Reading a nanobody interface with a TetR family transcriptional regulator

The starting design is a nanobody that lies across a mostly helical face of its target, a TetR family transcriptional regulator.

The target sequence is: MGIKERRDVEKEEMKKKIMDAAIEVIEQEGYEKLSIRKIAAKIEYSPTTIYLYYKDKAEIITDMSDQLYNKVMGDVVAVLNKEAASPVDKQVHDSLCVFIKGLCSEPEMVKAVMHSGINVIFANDSIGKPTNPGIDMLDHLVSNGITQKVFKPGIENNSWMIVSASLGFVLSSFGSQLYLLDNFHKHVDDFVDILMGGIRQ

The starting nanobody is: QWQLVESGGGLVQAGGSLRLSCTASGFLLSTPIMGWYRQTAGNEREWVAFIFPGGYALYADSVKGRFTISRDNAKNTVYLQMNSLKPEDTAVYYCATGGRRRGSGSSWGQGTPVTVSS

The two are predicted to dock like this:
């Protein structure tokens, strides 16, 4: 490992330390209590040191959003790899279930991200059409299902609506802490079945 | 402060191959969704490929079967193997994270130009 690679690793380790402290503050005290000073105090650094890595609280929340999204999408990929030979409607069903359950397992981070005003459906940087890799993955699966006559034709570009509905379910479950109920996994399955009923041929 | 640096572009005859590299500094490529994009003169950038955590890959229809995206975590590098190149693949190629804001650094590097001659 060269000097440049070592500095990159050390920078990422510090960012991880800052992020882990931020998550801990949010989990213990809620999003509204998050501040650069509180993070600095928790990891025994100065606020000046934190500012070397993040310009403000919003930048920390943006990185938190990316971490959460990448972790949940990693779990979705694990399902898709396991189910590569399965029917495409099962792949979509189980992917949506894992996506919803993954977000519901991190309620304080999801609430913080959603309350931050970050657009979680479409990227702010235009690259032609609005893009979201998770939505692009779902569009790919849906298109395959349309070709196989498993899904209705005419819905090739509607995956963002499916994801939006899934996020709506996630947020609704937080208000009554439904994710803590013994039957929550059944509620997730029932919700996804409703969505699948709208797209199956 | 983080950066993505694209390399490996050049001039190649139609039917030829190139391998593009994207190396990160200031963060690790092992966990984010990573993508390749390209831009032709006078047009918007278009998506080419994504690689997700765990290695799942998606491709634009125009490159399916010809391009392969991969990730080497030990080298902190993402690759785009481009085979059976066509003049229509002529563009400047960029890598980017698939995440929302990508932190405080530049979302895009300088890119690496690819020219495919007929």
């Amino acid at each position: 490992m060269g000097i440049k690679e070592r500095r990159d690793v050390e920078k990422e380790e510090m960012k991880k330390k800052i992020m882990d402290a931020a998550i801990e503050v949010i989990e213990q005290e809620g999003y509204e209590k998050l501040s650069i000073r509180k993070i600095a105090a928790k990891i025994e650094y100065s606020p000046t040191t934190i500012y070397l890595y993040y310009k403000d609280k919003a930048e920390i929340i943006t990185d938190m959003s990316d971490q959460l999204y990448n972790k949940v999408m990693g779990d979705v990929v694990a399902v898709l790899n396991k189910e590569a030979a399965s029917p495409v409607d099962k792949q979509v069903h189980d992917s949506l279930c894992v996506f919803i359950k993954g977000l519901c397992s991190e309620p304080e981070m999801v609430k913080a991200v959603m309350h931050s005003g970050i657009n979680v459906i479409f990227a702010n940087d235009s690259i032609g059409k609005p893009t979201n890799p998770g939505i692009d993955m779902l569009d790919h699966l849906v298109s395959n299902g349309i070709t196989q006559k498993v899904f209705k034709p005419g819905i090739e570009n509607n995956s963002w609506m499916i994801v939006s509905a899934s996020l709506g379910f996630v947020l609704s479950s937080f208000g009554s802490q439904l994710y803590l109920l013994d039957n929550f996994h059944k509620h997730v399955d029932d919700f996804v079945d409703i969505l699948m009923g709208g797209i199956r041929q | 402060q983080w950066q993505l640096v694209e390399s490996g572009g050049g001039l190649v005859q139609a039917g030829g191959s190139l391998r593009l590299s994207c190396t990160a500094s200031g963060f690790l490529l092992s966990t984010p969704i990573m993508g390749w994009y390209r831009q032709t003169a006078g047009n918007e950038r278009e998506w080419v490929a994504f690689i997700f955590p765990g290695g799942y890959a998606l491709y634009a229809d125009s490159v399916k079967g010809r391009f392969t995206i991969s990730r080497d975590n030990a080298k902190n590098t993402v690759y785009l193997q481009m085979n059976s190149l066509k003049p229509e693949d002529t563009a400047v190629y960029y890598c980017a994270t698939g995440g929302r804001r990508r932190g405080s650094g530049s979302s895009w590097g300088q890119g690496t130009p690819v020219t495919v001659s007929s």

Numbering runs sequentially along each chain, not by an antibody scheme. The binder's Ile33 in CDR1 and Phe50, Phe52, Tyr56 and Leu58 in CDR2 cover a largely nonpolar target patch that includes Tyr69, Met73, Val77, Pro133 and Met137. CDR3 reaches the target loop around Val120. Every structure and outcome here is computed, and none has been checked by experiment. Each variant is made from, and compared with, the working design, meaning the best so far.

Would you estimate that Gly98 to Leu strengthens, weakens or preserves binding? It weakens it, by this estimate. This CDR3 glycine only grazes target Pro133, and with leucine the binder has no reliable placement. A branched side chain may fit poorly here.

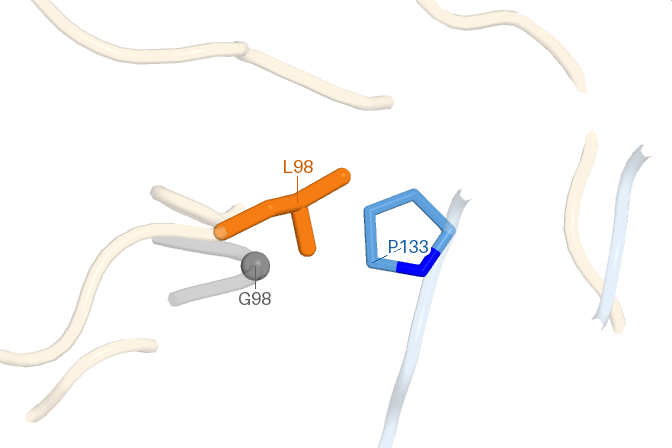
Gly98 to Leu is shown near target Pro133, with the old residue gray, the new one orange and the target blue. Throughout, dashed lines are the polar contacts of just the one model drawn; a bond that most other predictions lack is treated as absent in the text.

What is Gly54 to Leu likely to do to binding? Diminish it, the prediction says. Gly54 in CDR2 lies at the edge of target Val77 and Asn81, and the variant's pose is uncertain. The loop may need glycine's small size or flexibility.

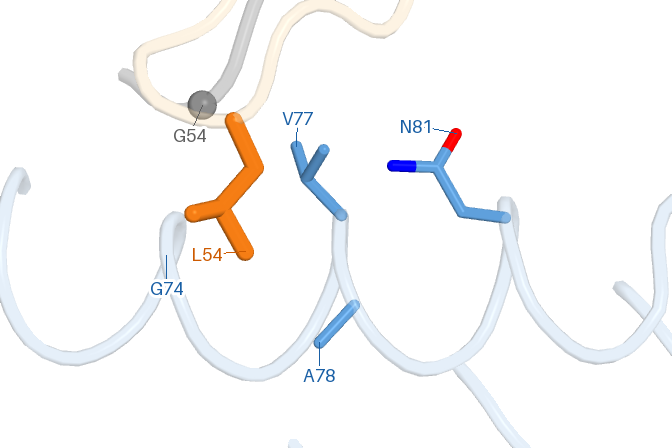
Gly54 to Leu is shown with target Gly74, Val77, Ala78 and Asn81.

Does Thr31 to Lys make a better or a worse binder? A worse one, as modelled. Thr31 in CDR1 merely brushes target Asn70, and the variant cannot be placed with confidence, so the contacts leave the loss unexplained.

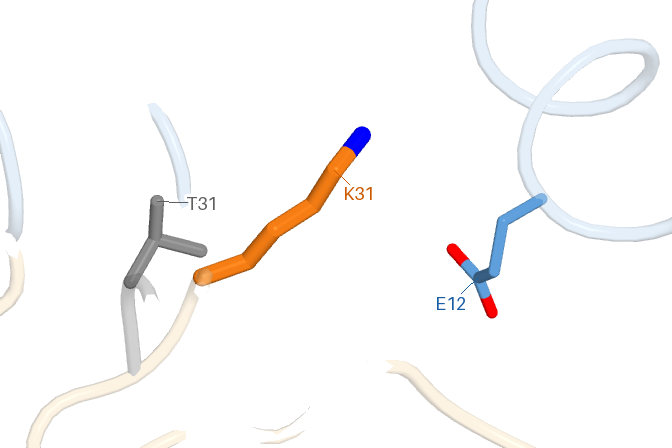
Thr31 to Lys is shown with target Glu12.

Do Leu28 to Thr and Arg101 to Ile bring stronger binding than the working design's? No, predicted binding weakens. Leu28 in CDR1 skims target Glu12, and Arg101 in CDR3 skims target Thr62 and Asp66. No dependable pose emerges, and neither mutation can be blamed alone.

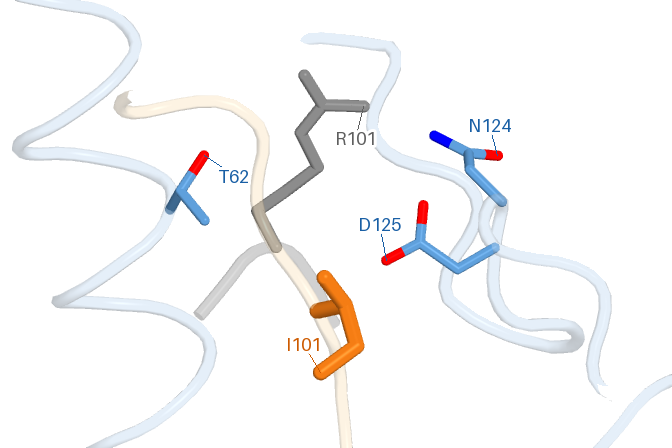
Arg101 to Ile is overlaid on the earlier pose, near target Thr62, Asn124 and Asp125.

Do Leu58 to Lys and Ser104 to Arg strengthen, weaken or preserve binding? They weaken it greatly, by this estimate. Leu58 rests against target Asp136, Met137 and His140, whereas Ser104 in CDR3 has no lasting contact. The new pose is unresolved, but putting a charge in leucine's packed position is the likelier cause.

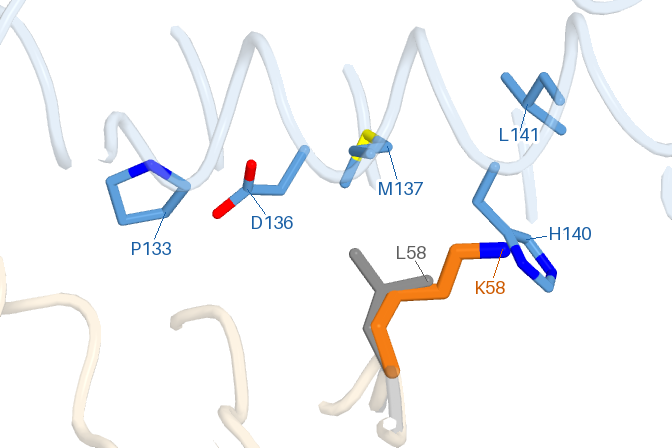
Leu58 to Lys is overlaid on the earlier pose, near target Asp136, Met137 and His140.

What is Pro53 to Leu likely to do? It is expected to diminish binding. Pro53 sits against target Asn70, while the leucine variant finds no clear seat. Proline's rigid ring may help shape CDR2 for the neighboring Phe52.

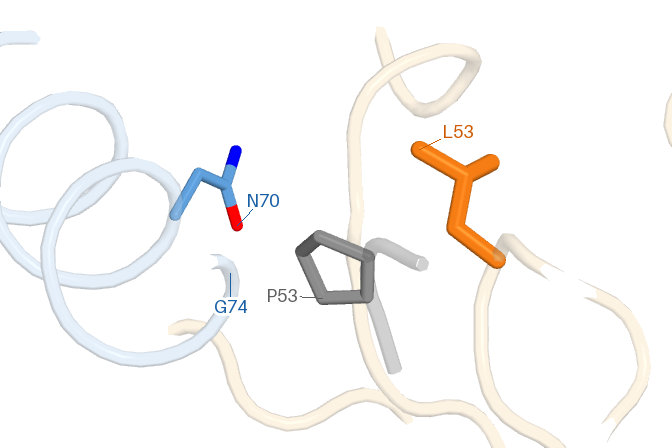
Pro53 to Leu is shown with target Asn70 and Gly74.

Is the binder better or worse with Thr31 to Glu, Leu58 to Gly and Ser107 to Arg? Far worse, as predicted, and its placement is uncertain. Thr31 hardly meets the target, and Ser107 in CDR3 has no steady partner. Glycine removes the side chain lying against target Met137 and His140, which plausibly costs most, though it is not tested alone.

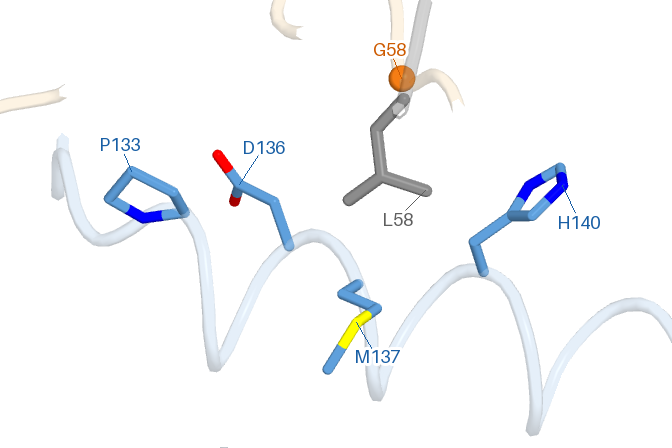
Leu58 to Gly is shown with target Pro133, Asp136, Met137 and His140.

Do Gly26 to Tyr and Leu58 to Val bring stronger binding? No, computed binding weakens. Gly26 in CDR1 just reaches target Asp8, and the variant lacks a trustworthy pose. Valine is nonpolar but may be too short to replace leucine. All three replacements of Leu58 accompany losses, though always alongside other mutations.

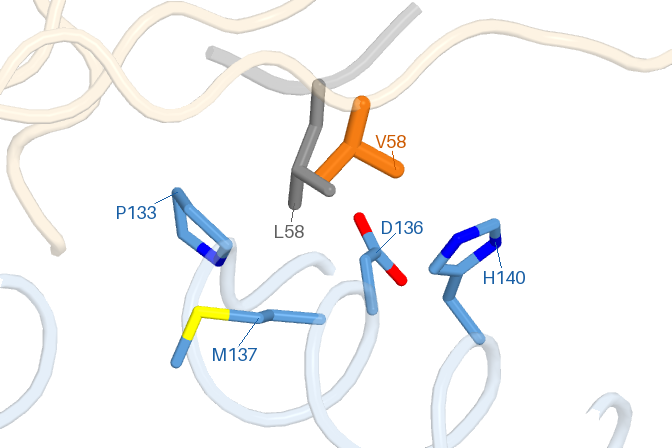
Leu58 to Val is shown with target Pro133, Asp136, Met137 and His140.

Would you expect Thr31 to Arg and Arg100 to Leu to strengthen, weaken or preserve binding? They weaken it, by this estimate. Thr31 is peripheral, but Arg100 in CDR3 lies along target Val120 and Ala123 and hydrogen-bonds to the Val120 backbone. Leucine's side chain cannot make that bond and may offer too little packing in exchange, although no reliable pose confirms this.

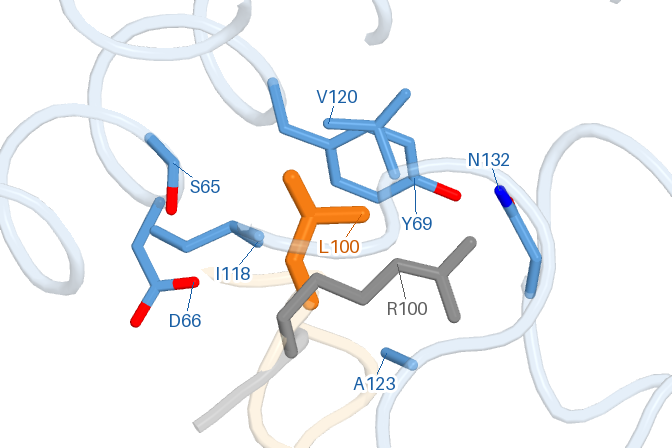
Arg100 to Leu is shown with target Asp66, Tyr69, Val120 and Ala123.

What are Ile33 to His and Ser104 to Tyr likely to do? Diminish binding, in the prediction. Ile33 nestles among target Tyr69, Met73 and Pro133, and its backbone hydrogen-bonds to target Asn70. The variant's pose is unsettled. Since Ser104 has no regular contact, a polar histidine in that greasy patch is the stronger suspect.

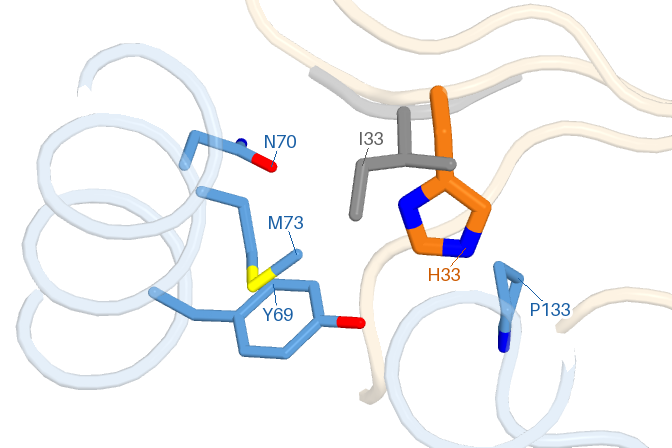
Ile33 to His is shown with target Tyr69, Asn70, Met73 and Pro133.

Does Phe50 to Tyr make a better or a worse binder? A far better one, as modelled, and it becomes the working design. Both rings lean on target Pro133 and Asp136, while binder Phe27 loses its contact with target Glu12. The added hydroxyl may suit the polar surroundings of Asp136, but these contacts do not explain so large a gain.

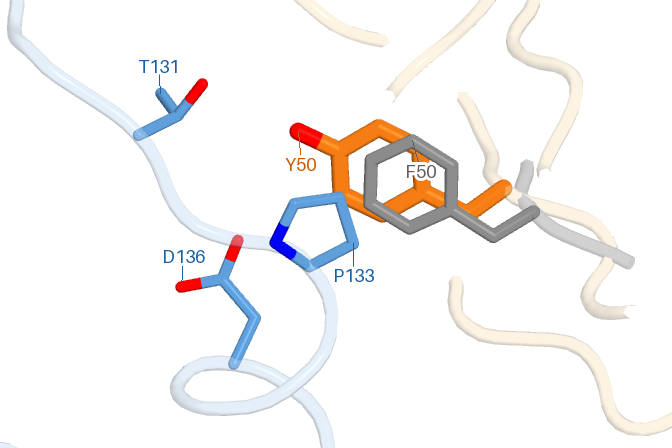
Phe50 to Tyr is shown with target Thr131, Pro133 and Asp136.

Does Arg101 to Leu bring stronger binding? No, predicted binding about matches the working design, which keeps arginine. A glancing contact with target Asp66 gives way to equally faint ones with target Ala123 and Thr131, so little seems to be at stake.

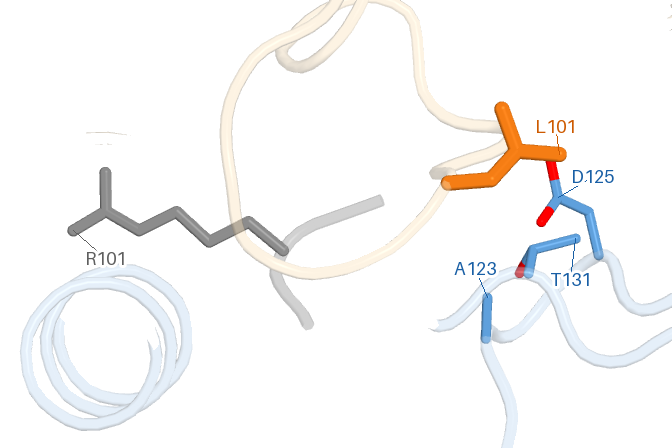
Arg101 to Leu is shown near target Ala123, Asp125 and Thr131, with the old binder overlaid on the new pose.

Do Ile33 to Leu and Tyr50 to Trp strengthen, weaken or preserve binding? They weaken it sharply, by this estimate. The binder shifts, bringing its Phe27 against target Val9. Leu33 keeps target Tyr69 and Pro133 but loses Met73 and the backbone bond to Asn70, while Trp50 keeps target Pro133 but loses Asp136. Exact shape appears to matter at one or both positions.

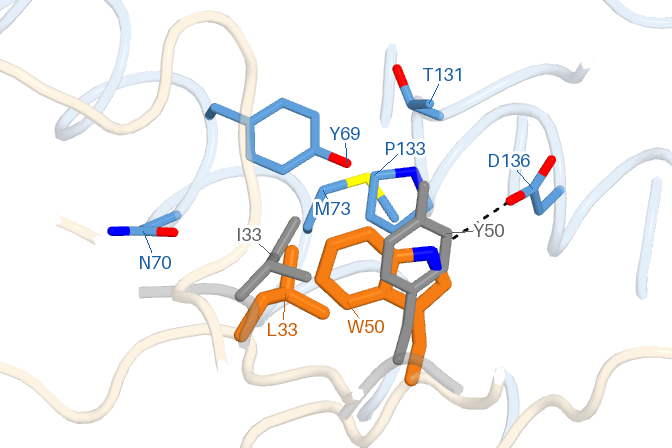
Ile33 to Leu and Tyr50 to Trp are shown with target Tyr69, Asn70, Met73, Pro133 and Asp136.

What is Pro32 to Leu likely to do? Next to nothing for predicted binding, so proline stays. Either residue at this CDR1 position only brushes target Asn70. Binder Trp2, Gly26 and Leu28 gain contacts with target Lys15, Asp8 and Val9, respectively, while binder Trp108 leaves target Ile127. These changes may offset one another.

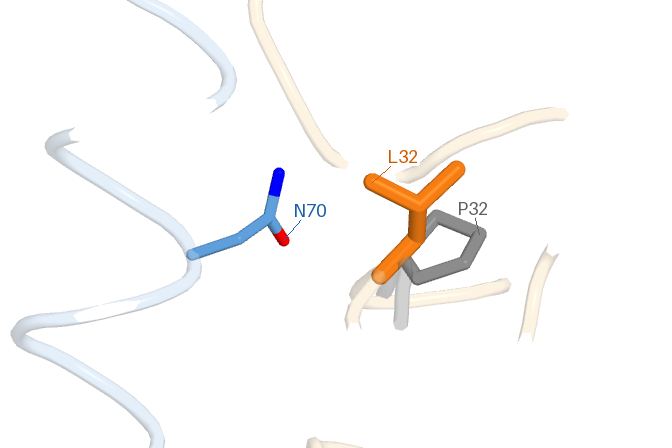
Pro32 to Leu is shown with target Asn70.

Is the binder better or worse with Arg100 to Trp, Arg101 to Thr and Arg102 to Gln? Better, as computed, and all three enter the working design. Trp100 retains the backbone hydrogen bond that Arg100 by now makes to target Asp66, and adds packing against target Tyr69, Leu103 and Val120. Where the other two arginines made only light contact, Thr101 meets target Thr62 and Ile118 and hydrogen-bonds to Asp66, and Gln102 forms a backbone hydrogen bond with target Thr131. The pose shifts, and binder Tyr37 and Trp108 leave target Ile127. A closer CDR3 fit probably outweighs that loss, with the credit belonging to the set.

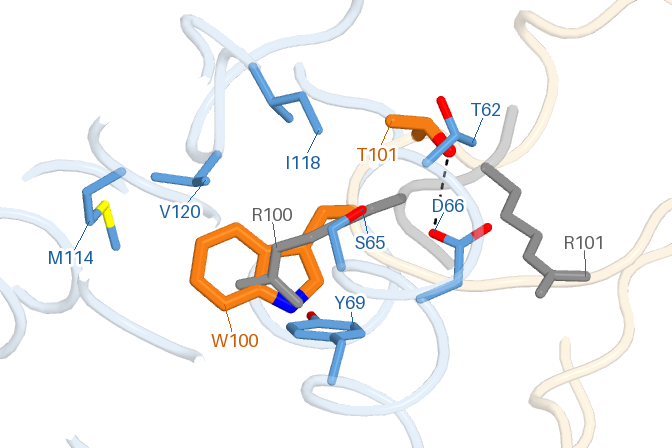
Arg100 to Trp and Arg101 to Thr are shown near target Thr62, Asp66, Tyr69, Ile118 and Val120, with the old binder overlaid on the new pose.

Do Tyr50 to Phe and Trp100 to Gln bring stronger binding? No, predicted binding weakens greatly, and no firm pose remains. In the working design, Tyr50 now hydrogen-bonds to target Asp136 and the Thr131 backbone. Phenylalanine lacks the hydroxyl for this, and glutamine lacks the broad ring that covers target Tyr69, Leu103 and Val120. Both losses may contribute.

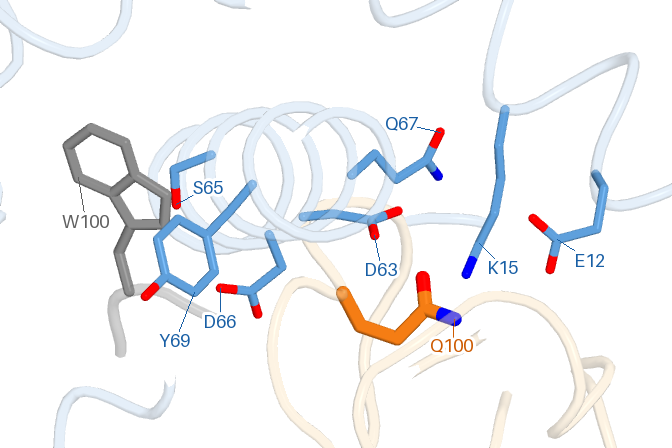
Trp100 to Gln is overlaid on the earlier pose, near target Ser65, Asp66 and Tyr69.

Would you estimate that Pro32 to Tyr and Gly98 to Met strengthen, weaken or preserve binding? They strengthen it, by this estimate, and both are kept. The old residues only skim target Asn70. Tyr32 now presses against it, while Met98 makes a backbone hydrogen bond with it and rests on target Pro133. Binder Thr101 gives up target Thr62 and Asp66. Flexible, unbranched methionine may fit where leucine did not, but the surrounding design has changed too, and neither mutation is isolated.

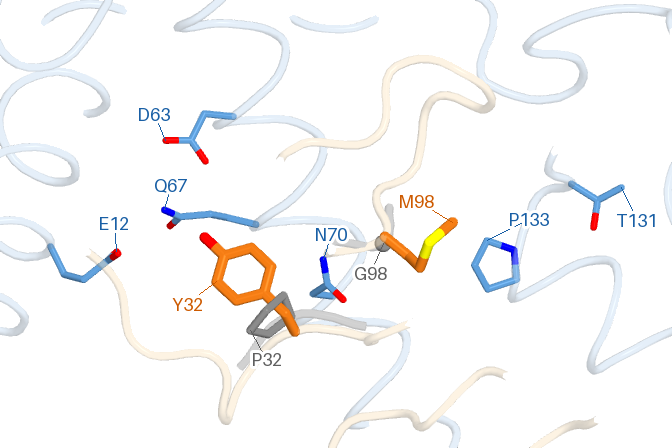
Gly98 to Met and Pro32 to Tyr are shown with target Gln67, Asn70, Thr131 and Pro133.

This variant ranks best overall, with a confidently modelled interface and far better predicted binding than the start. It carries Tyr32, Tyr50, Met98, Trp100, Thr101 and Gln102.

Its sequence is: QWQLVESGGGLVQAGGSLRLSCTASGFLLSTYIMGWYRQTAGNEREWVAYIFPGGYALYADSVKGRFTISRDNAKNTVYLQMNSLKPEDTAVYYCATMGWTQGSGSSWGQGTPVTVSS

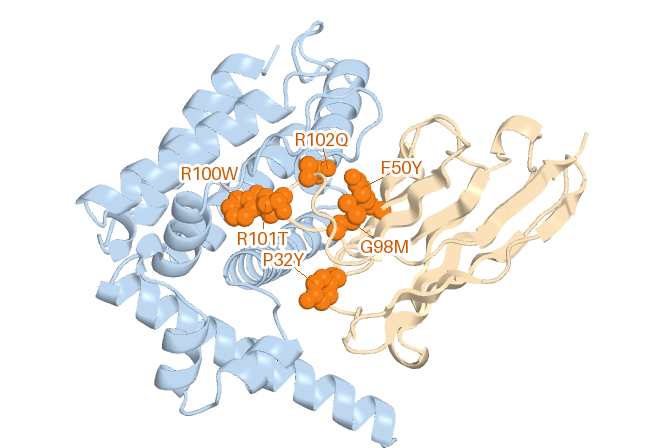
The whole final complex shows the target in pale blue and the binder in pale orange, with side chains that differ from the start as orange spheres.

Against this target, the predictions favor a closely fitted nonpolar core: binder Ile33, Phe52, Tyr56 and Leu58 over target Tyr69, Met73, Val77, Pro133 and Met137. The clearest single preference is tyrosine at binder position 50, whose ring meets target Pro133 and whose hydroxyl can reach Thr131 and Asp136. In CDR3, they favor a large aromatic at 100, facing target Tyr69, Leu103 and Val120, together with neutral polar residues at 101 and 102. Binder Tyr32 and Met98 are favored as a pair around target Asn70.

The predictions argue against leucine in place of binder Pro53 or Gly54, and against Lys31 or Leu98 in the starting design. With less certainty, because those mutations came in combinations, they also discourage shortening or charging Leu58, replacing Ile33, enlarging Tyr50 to tryptophan, or giving up the ring of Trp100.